# Side-chain recognition between a minibinder and a four helix bundle

The target was a four helix bundle protein from the Bacteroidota/Chlorobiota group.

Target sequence: MAISKSSNLEQRLIEFCVLLAELIPELPQTRIGNYIADHLVRSGFSPSFNYAEAQDAESRHDFIHKLKVVLKELRESLVALKITYRLHLVKSEVKVVAAIKETNELVSIFVASVRTARSHSGPKSDS

Starting minibinder: QSDDDESPEEFRRFFIEQIEAASERFIEARENGLPLASVVPPGGDEEDELYLEDLRLTEELLASL

A model of the two together, with the target as the first chain:
């Protein structure tokens, strides 16, 4: 029995939080920098919390709702990171690019997951 | 059985397994240079298509760096 890093999405979301926690202190203490930092703290950490809660969902609707919250927060993080990159708000531009890459992958995973959860209504293709 | 509500534990386990498998597929697509949007299942509403367009545009940005 072996646990692959790629098979533990909750761990991956936690690592995403760590990556953002390394970037956020680099944001300048300006109106724009503080605005981005405040939103990234929420939007970047919320996905891990909501995915963990989805694992305890009591209904399919609640499960899908939690995944949609994850997706929304990831998209908000992506926009904030793109702005950070475009405005050169941090020195660690390699880390910002890495964060954009990771956010985009997480978005794709959760779009696919929401589609699968919505399409699984109980006809013939499931088991 | 198939006519009743899904057991909460069963649907959670099934979908978590599907999400983990999807994560593996997207990692593989990235390693093979495939667009991430190309591995998202077809079908979905208008809101989903906005996410897919965002994925494509972001990949274009990353490729330009």
């Amino acid at each position: 029995m072996a646990i692959s890093k790629s098979s533990n999405l909750e761990q991956r979301l936690i690592e995403f939080c760590v990556l953002l926690a390394e970037l956020i202190p680099e944001l300048p203490q300006t109106r724009i920098g503080n605005y981005i930092a405040d939103h990234l703290v929420r939007s970047g950490f919320s996905p891990s919390f909501n995915y963990a809660e989805a694992q305890d969902a009591e209904s399919r609707h609640d499960f899908i709702h939690k995944l949609k919250v994850v997706l929304k927060e990831l998209r908000e993080s992506l926009v904030a990171l793109k702005i950070t990159y475009r405005l050169h708000l941090v020195k660690s531009e390699v880390k910002v690019v890495a964060a954009i890459k990771e956010t985009n992958e997480l978005v794709s995973i959760f779009v696919a997951s929401v589609r699968t959860a919505r399409s699984h209504s109980g006809p013939k293709s499931d088991s | 059985q198939s006519d009743d509500d899904e057991s909460p534990e069963e649907f959670r386990r099934f979908f978590i397994e599907q999400i983990e498998a999807a994560s593996e597929r997207f990692i593989e697509a990235r390693e093979n240079g495939l667009p991430l949007a190309s591995v998202v299942p077809p079908g979905g509403d208008e809101e989903d298509e906005l996410y897919l367009e965002d994925l494509r545009l972001t990949e274009e940005l990353l490729a330009s760096l």

All structures and effects on binding were computed rather than measured, each outcome resting on how a structure prediction model judged the interface.

## The two helices and the loop between them

Round 1 introduced E24P and L62F. Judged against the starting design, the variant's predicted hold was neither firmer nor looser, and it was not kept. Binder position 24, in helix 1, had no steady target contact with either side chain. In helix 2, Phe62 retained leucine's packing on target Ile100 and Lys101 and reached Tyr85 and Val97, but helix 1 lost some packing.

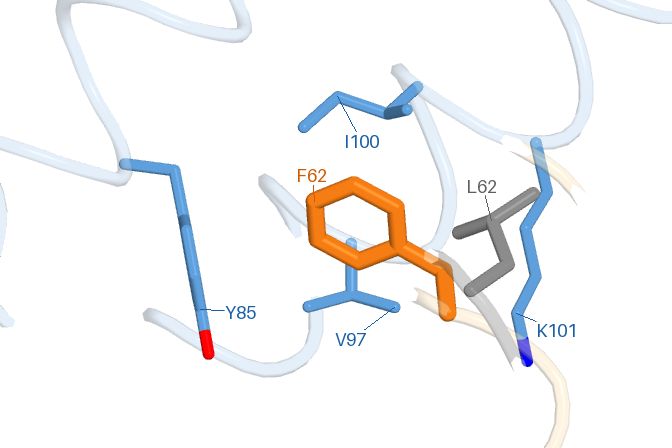
L62F, with the old side chain gray, the new one orange, and target Tyr85, Val97, Ile100 and Lys101 blue. In every panel, a dashed line is a polar contact in that particular model; only those that persist from model to model count as bonds in the text.

Round 2 tested E24D alone. Put simply, the binder was predicted to stick much as before, so Glu24 stayed. Neither acid engaged the target steadily, which probably explains why shortening it mattered little.

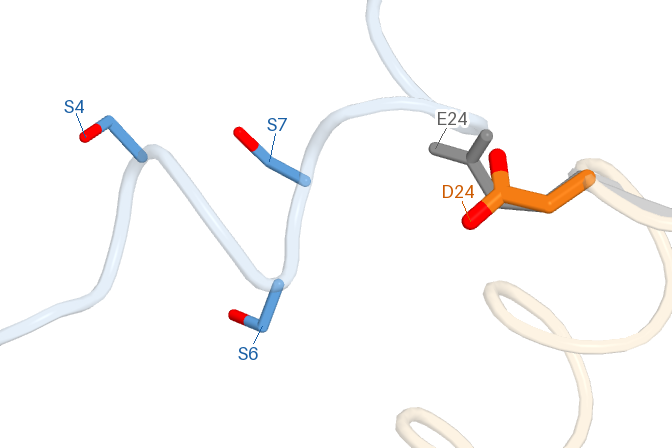
E24D with target Ser4, Ser6 and Ser7.

Round 3 combined E24D with L36V. The change seemed to hurt predicted binding and was dropped. Leu36, in the binder's connecting loop, lay against target Glu105 and Ser108, whereas valine reached only Ser108. Since E24D alone had been neutral, the shorter loop side chain was the likely cause.

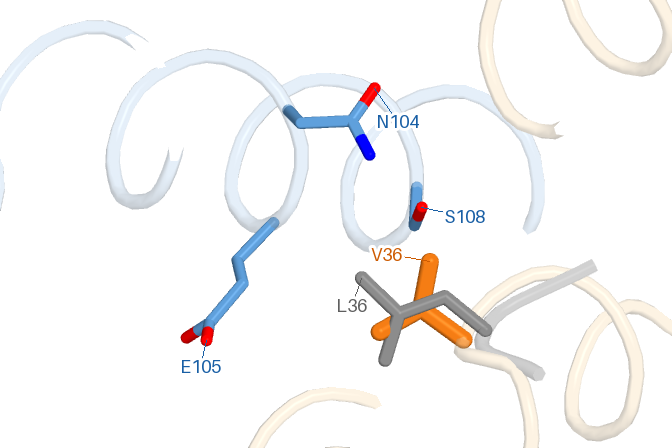
L36V with target Asn104, Glu105 and Ser108.

Round 4 tried E59P. Benchmarked against the best design so far, still the original, the variant ranked far lower for predicted binding and was discarded. Binder Glu59 had only grazed target Asn104, yet the variant could not be placed reliably on the target. Proline lacks the amide hydrogen needed for helical hydrogen bonding, so it may have disrupted helix 2.

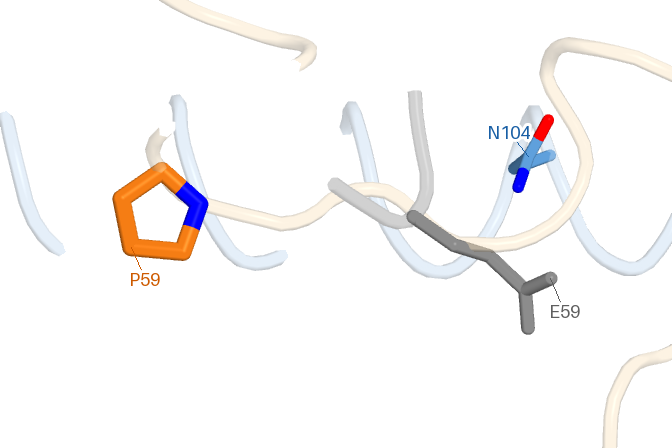
E59P, with the variant laid onto the earlier design's pose, and target Asn104.

Round 5 paired I19V with E20R in helix 1. Here the mutations kept predicted binding about steady and were not adopted. Binder Ile19 had contacted target Tyr51, Phe63, Leu67 and Ser113, while valine met only Leu9. Arg20 gave up glutamate's hydrogen bonds to the target backbone at Asn8 and Leu9. The contacts do not explain why these losses were tolerated.

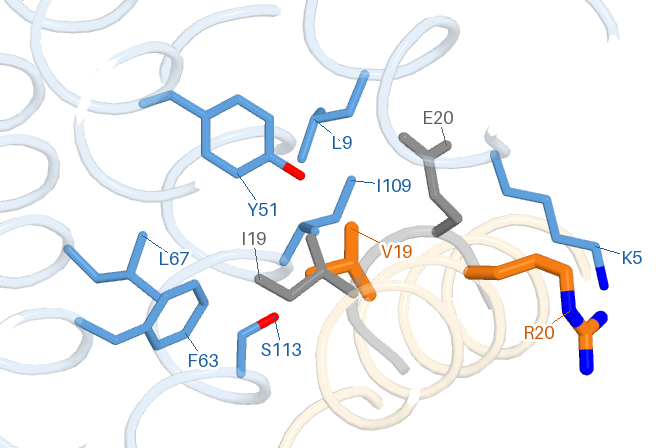
I19V and E20R with target Leu9, Tyr51, Phe63, Leu67 and Ser113.

## The ends of the helices

Round 6 brought E47D and L61F into helix 2. Judged against the best design so far, the variant's modelled hold was firmer, and both were carried forward. Binder Glu47 had scarcely reached target Lys68, but Asp47 formed a salt bridge with it. Binder Leu61 had merely brushed target Lys82, whereas Phe61 settled against Lys82, Tyr85, Arg86 and Ile100. A broad ring suits such a patch, since lysine and arginine offer nonpolar stems beneath their charges. Either mutation could have supplied the gain.

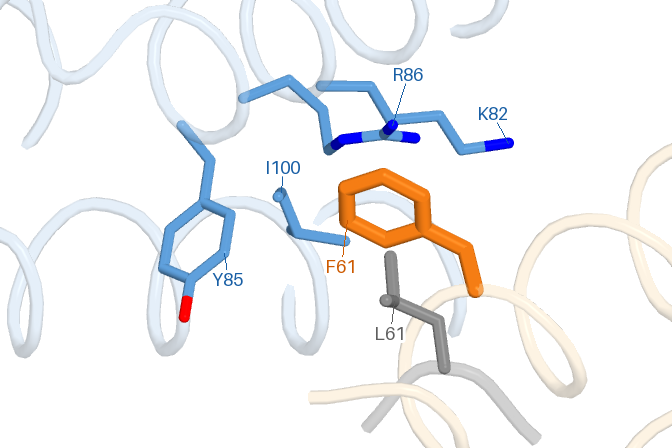
L61F with target Lys82, Tyr85, Arg86 and Ile100.

Round 7 made F11M, early in helix 1. The mutation was predicted to make the binder stick more tightly, and it was kept. Binder Phe11 had rested on target Glu58, Ser59, Arg60 and Phe63; methionine retained Ser59 and Arg60, and binder Glu6 lost its salt bridge to Arg60. A flexible chain may fit this target surface better than a rigid ring, although the contacts alone do not account for the gain.

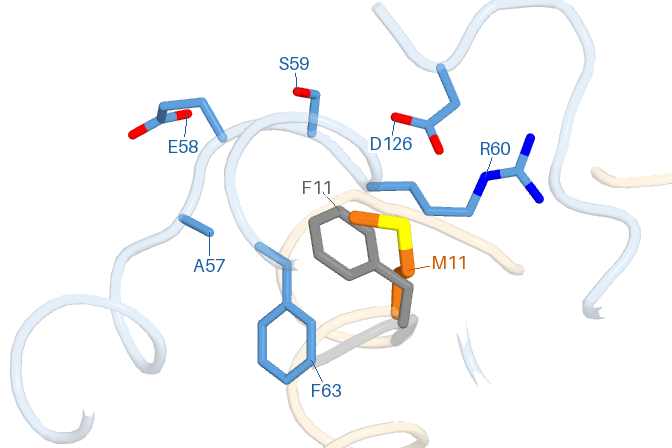
F11M with target Glu58, Ser59, Arg60 and Phe63.

Round 8 tested F61I. The change appeared to weaken computed binding, so Phe61 remained. Isoleucine lost the ring's packing on target Tyr85, Arg86 and Ile100 and only skimmed Lys82, much like the original leucine. Hydrophobicity alone was apparently insufficient without the ring's reach and flat face.

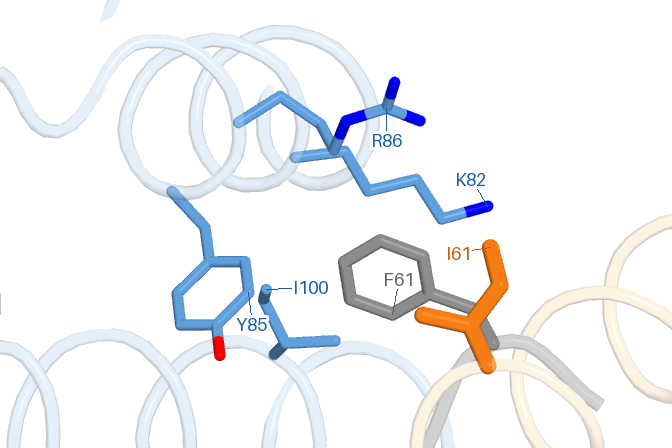
F61I with target Lys82, Tyr85, Arg86 and Ile100.

## The aromatic and charged residues along helix 1

Round 9 combined F15T and F26R. Set against the best design so far, the variant ranked far lower for predicted binding and was rejected. Binder Phe15 had spanned target Arg60, Phe63, Ala117 and His120, while threonine touched Gln55 and Phe63. Binder Phe26 had covered target Ser108, Ile109 and Ala112; arginine kept Ile109 and paired with Glu105, but brought its positive charge near the target's Arg12. Lost aromatic packing and repulsion may both have contributed.

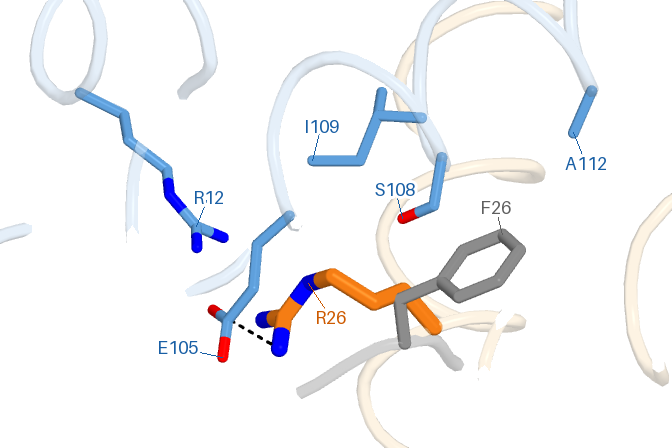
F26R with target Arg12, Glu105, Ser108, Ile109 and Ala112.

Round 10 introduced E6Y and R30N. Here the pair lowered predicted binding and was left behind. Binder Tyr6 traded glutamate's hydrogen bond to target His120 for packing on Gly122 and Pro123. Binder Asn30 removed a like charge near target Arg12, but reduced the salt bridge with Glu105 to a hydrogen bond. Either polar change could have been costly.

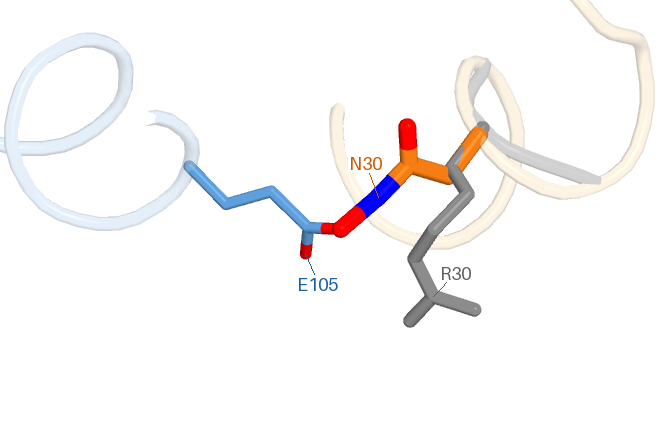
R30N with target Glu105.

Round 11 paired F15W with Y51T. Compared with the best design so far, the variant's predicted hold was far looser, and neither was kept. Binder Trp15, though larger, lost target His120. In helix 2, the binder's Tyr51 had lain across target Leu71, Arg75, Val107 and Val111 and hydrogen-bonded to the Lys72 backbone. Threonine kept only Val111 and Arg75, hydrogen-bonding to the latter. The two effects could not be separated.

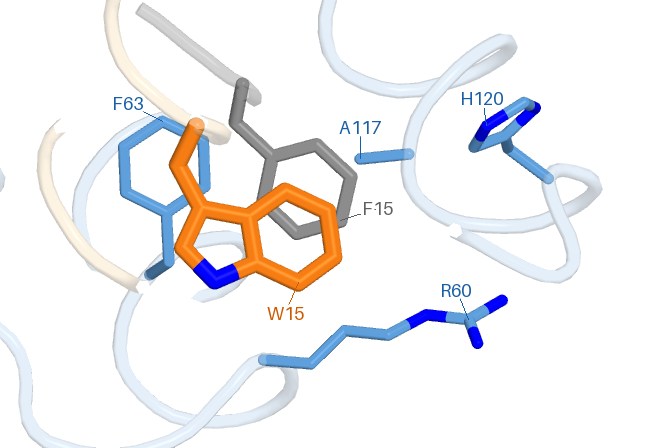
F15W with target Arg60, Phe63, Ala117 and His120.

## The connecting loop and its flanking helices

Round 12 tried R12Y with V40M. In short, the binder was expected to stick less tightly, and the pair was dropped. The binder's Arg12 had hydrogen-bonded to the target backbone at Gln55 and Ala57; tyrosine bonded at Ser59 instead. In the binder's loop, Met40 added target Ser108 and Val111 to valine's contacts with Ala112 and Arg115.

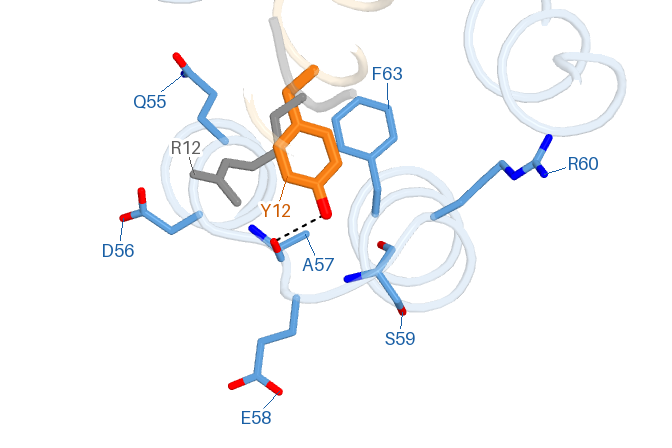
R12Y with target Gln55, Asp56, Ala57, Ser59 and Phe63.

Round 13 tried I16L with V40M. This change seemed to help predicted binding, and both mutations were retained. Binder Leu16 kept isoleucine's contacts with target Tyr51 and Gln55 but left Phe63, while binder Met40 again extended to target Ser108 and Val111. Because both rounds shared V40M, the contrast suggested that replacing binder Arg12 had been the earlier liability, though it did not show which mutation helped here.

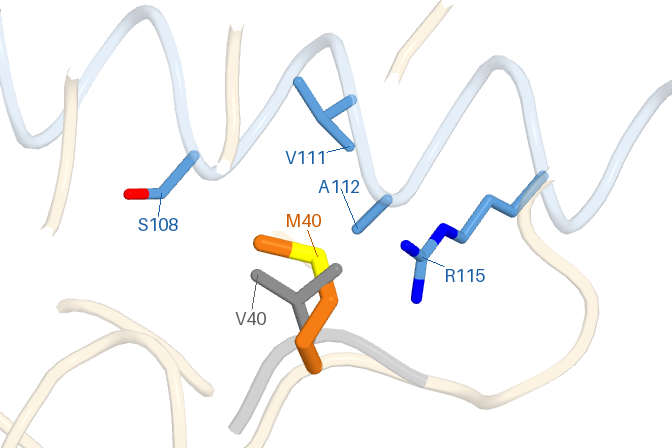
V40M with target Ser108, Val111, Ala112 and Arg115.

Round 14 combined F14I and Y51K. Benchmarked against the best design so far, the variant ranked about equally for modelled binding and was not taken up. Binder Ile14 lost phenylalanine's contact with target His120, and binder Lys51 exchanged tyrosine's broad packing for a backbone hydrogen bond to target Arg75. New salt bridges, from binder Asp47 and Glu49 to target Arg118 and Lys68 respectively, may have compensated, although others were lost. Neither ring appeared indispensable.

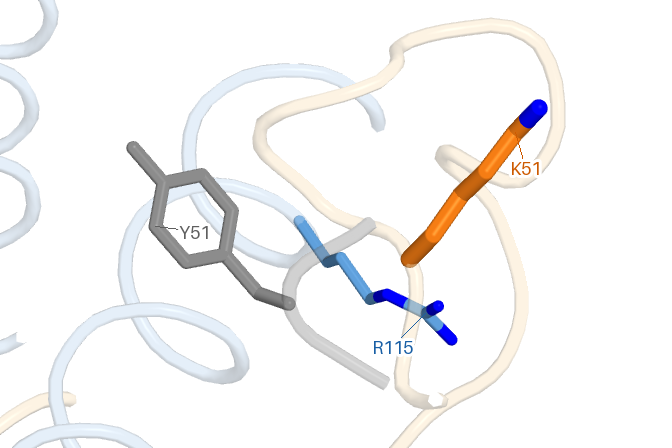
Y51K, with the old binder laid onto the new pose, and target Arg115.

Round 15 introduced D45T and L52M. Here the mutations raised predicted binding, and both were carried forward. In the binder's loop, Thr45 replaced aspartate's salt bridge to target Arg118 with a hydrogen bond. Binder position 52 made only glancing contact with target Val111 and Arg115 before and after. These contacts leave the gain unexplained.

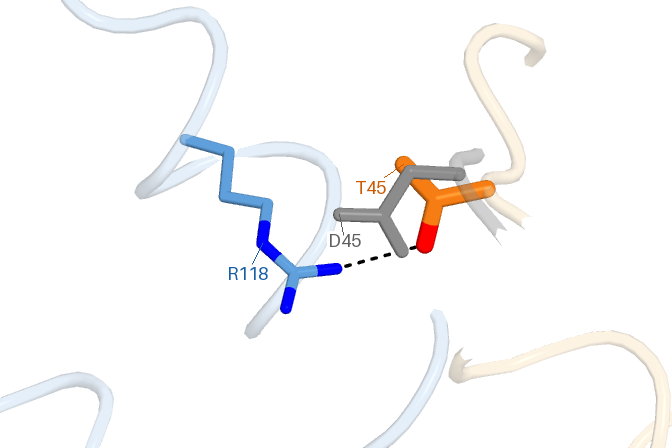
D45T with target Arg118.

## The helix faces

Round 16 paired F14S with S23L. Judged against the best design so far, the variant's computed hold was much looser, and it was set aside. Binder Ser14 hardly reached target His120, where phenylalanine had rested. Binder Ser23 had touched only target Ile109, while leucine also met Ser7, Leu9 and Arg12. Since losing the His120 contact had been tolerated in round 14, crowding at position 23 was plausible, though serine at 14 might also have weakened the helix.

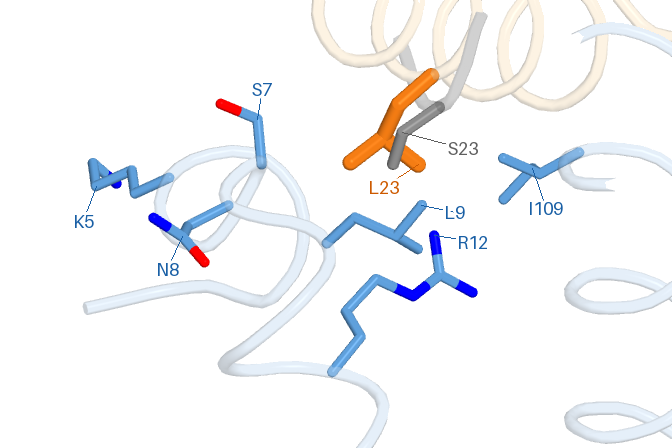
S23L with target Ser7, Leu9, Arg12 and Ile109.

Round 17 combined S23M and Y51G. Put simply, the binder was predicted to stick far less tightly, and both were discarded. Binder Met23 reached beyond target Ile109 to Asn8 and Leu9. Binder Gly51 gave up nearly all of tyrosine's contact with target Leu71, Lys72, Arg75, Val107 and Val111, and glycine also tends to destabilize helices. A larger residue at 23 again accompanied a steep fall, without being isolated as its cause.

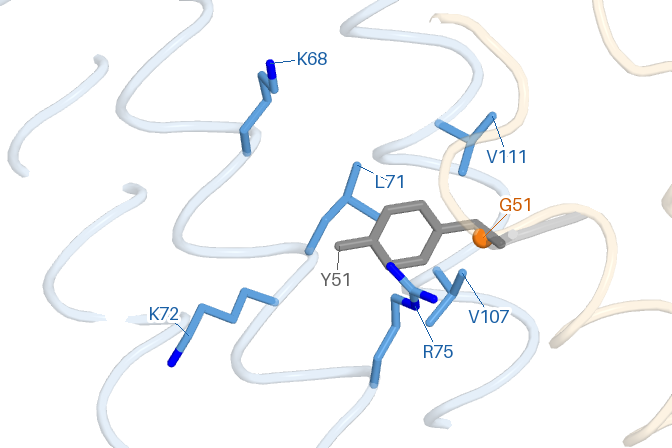
Y51G with target Leu71, Lys72, Arg75, Val107 and Val111.

Round 18 tested D48E and D54A. The change seemed to do little to predicted binding and was not kept. Binder Glu48 preserved aspartate's salt bridge to target Arg115 and added one to Arg118, while binder Ala54 lost the bridge to target Arg75. Gain and loss may have cancelled.

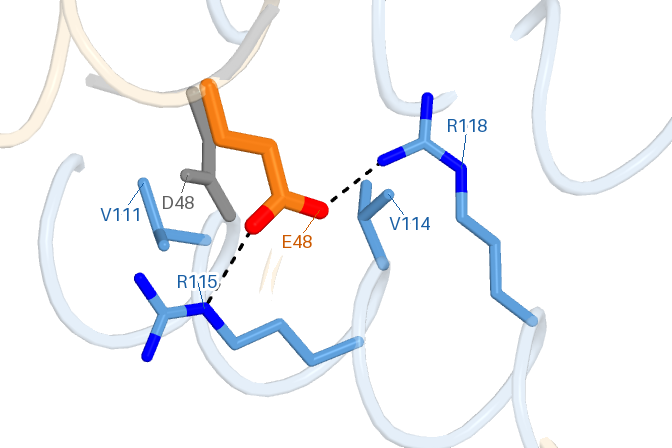
D48E with target Val111, Val114, Arg115 and Arg118.

## The whole interface

The best design overall came from round 15 and carried F11M, I16L, V40M, D45T, E47D, L52M and L61F. It ranked far above the start for predicted binding, with a confidently modelled interface.

Final minibinder: QSDDDESPEEMRRFFLEQIEAASERFIEARENGLPLASVMPPGGTEDDELYMEDLRLTEEFLASL

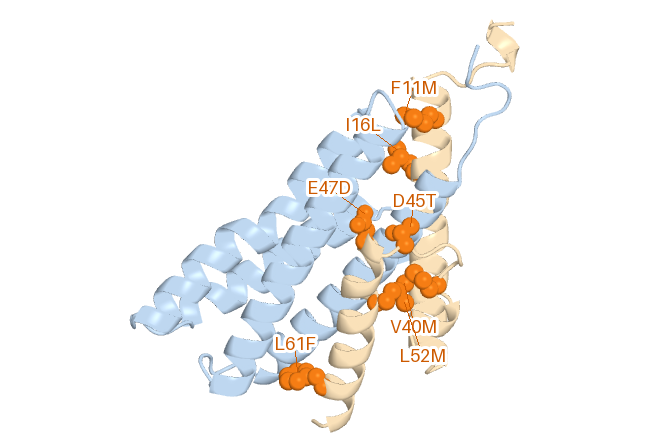
The final complex, with the target pale blue, the binder pale orange and side chains that differ from the start as orange spheres.

The predictions favored a binder that laid nonpolar side chains along the target's helices. On helix 1, this meant Phe15 against target Phe63 and His120, and Phe26 over target Ile109 and Ala112, together with flexible Met11 and a binder Arg12 able to hydrogen-bond to the target backbone. On helix 2, the clearest preference was an aromatic ring at 61, facing target Tyr85, Arg86 and Ile100. The binder's Tyr51 also packed broadly, although a lysine variant was tolerated. The favored loop placed Leu36 and Met40 by target Ser108, while binder acids at 47, 48 and 54 met target Lys68, Arg115 and Arg75.

The predictions argued against proline at binder position 59, isoleucine at 61 and probably valine at 36. With less certainty, because the mutations came in pairs, they also disfavored bulk at 23, threonine or glycine at 51, and the replacements tried for binder Glu6, Arg12, Phe15, Phe26 and Arg30. Added contact alone was an unreliable guide to better predicted binding.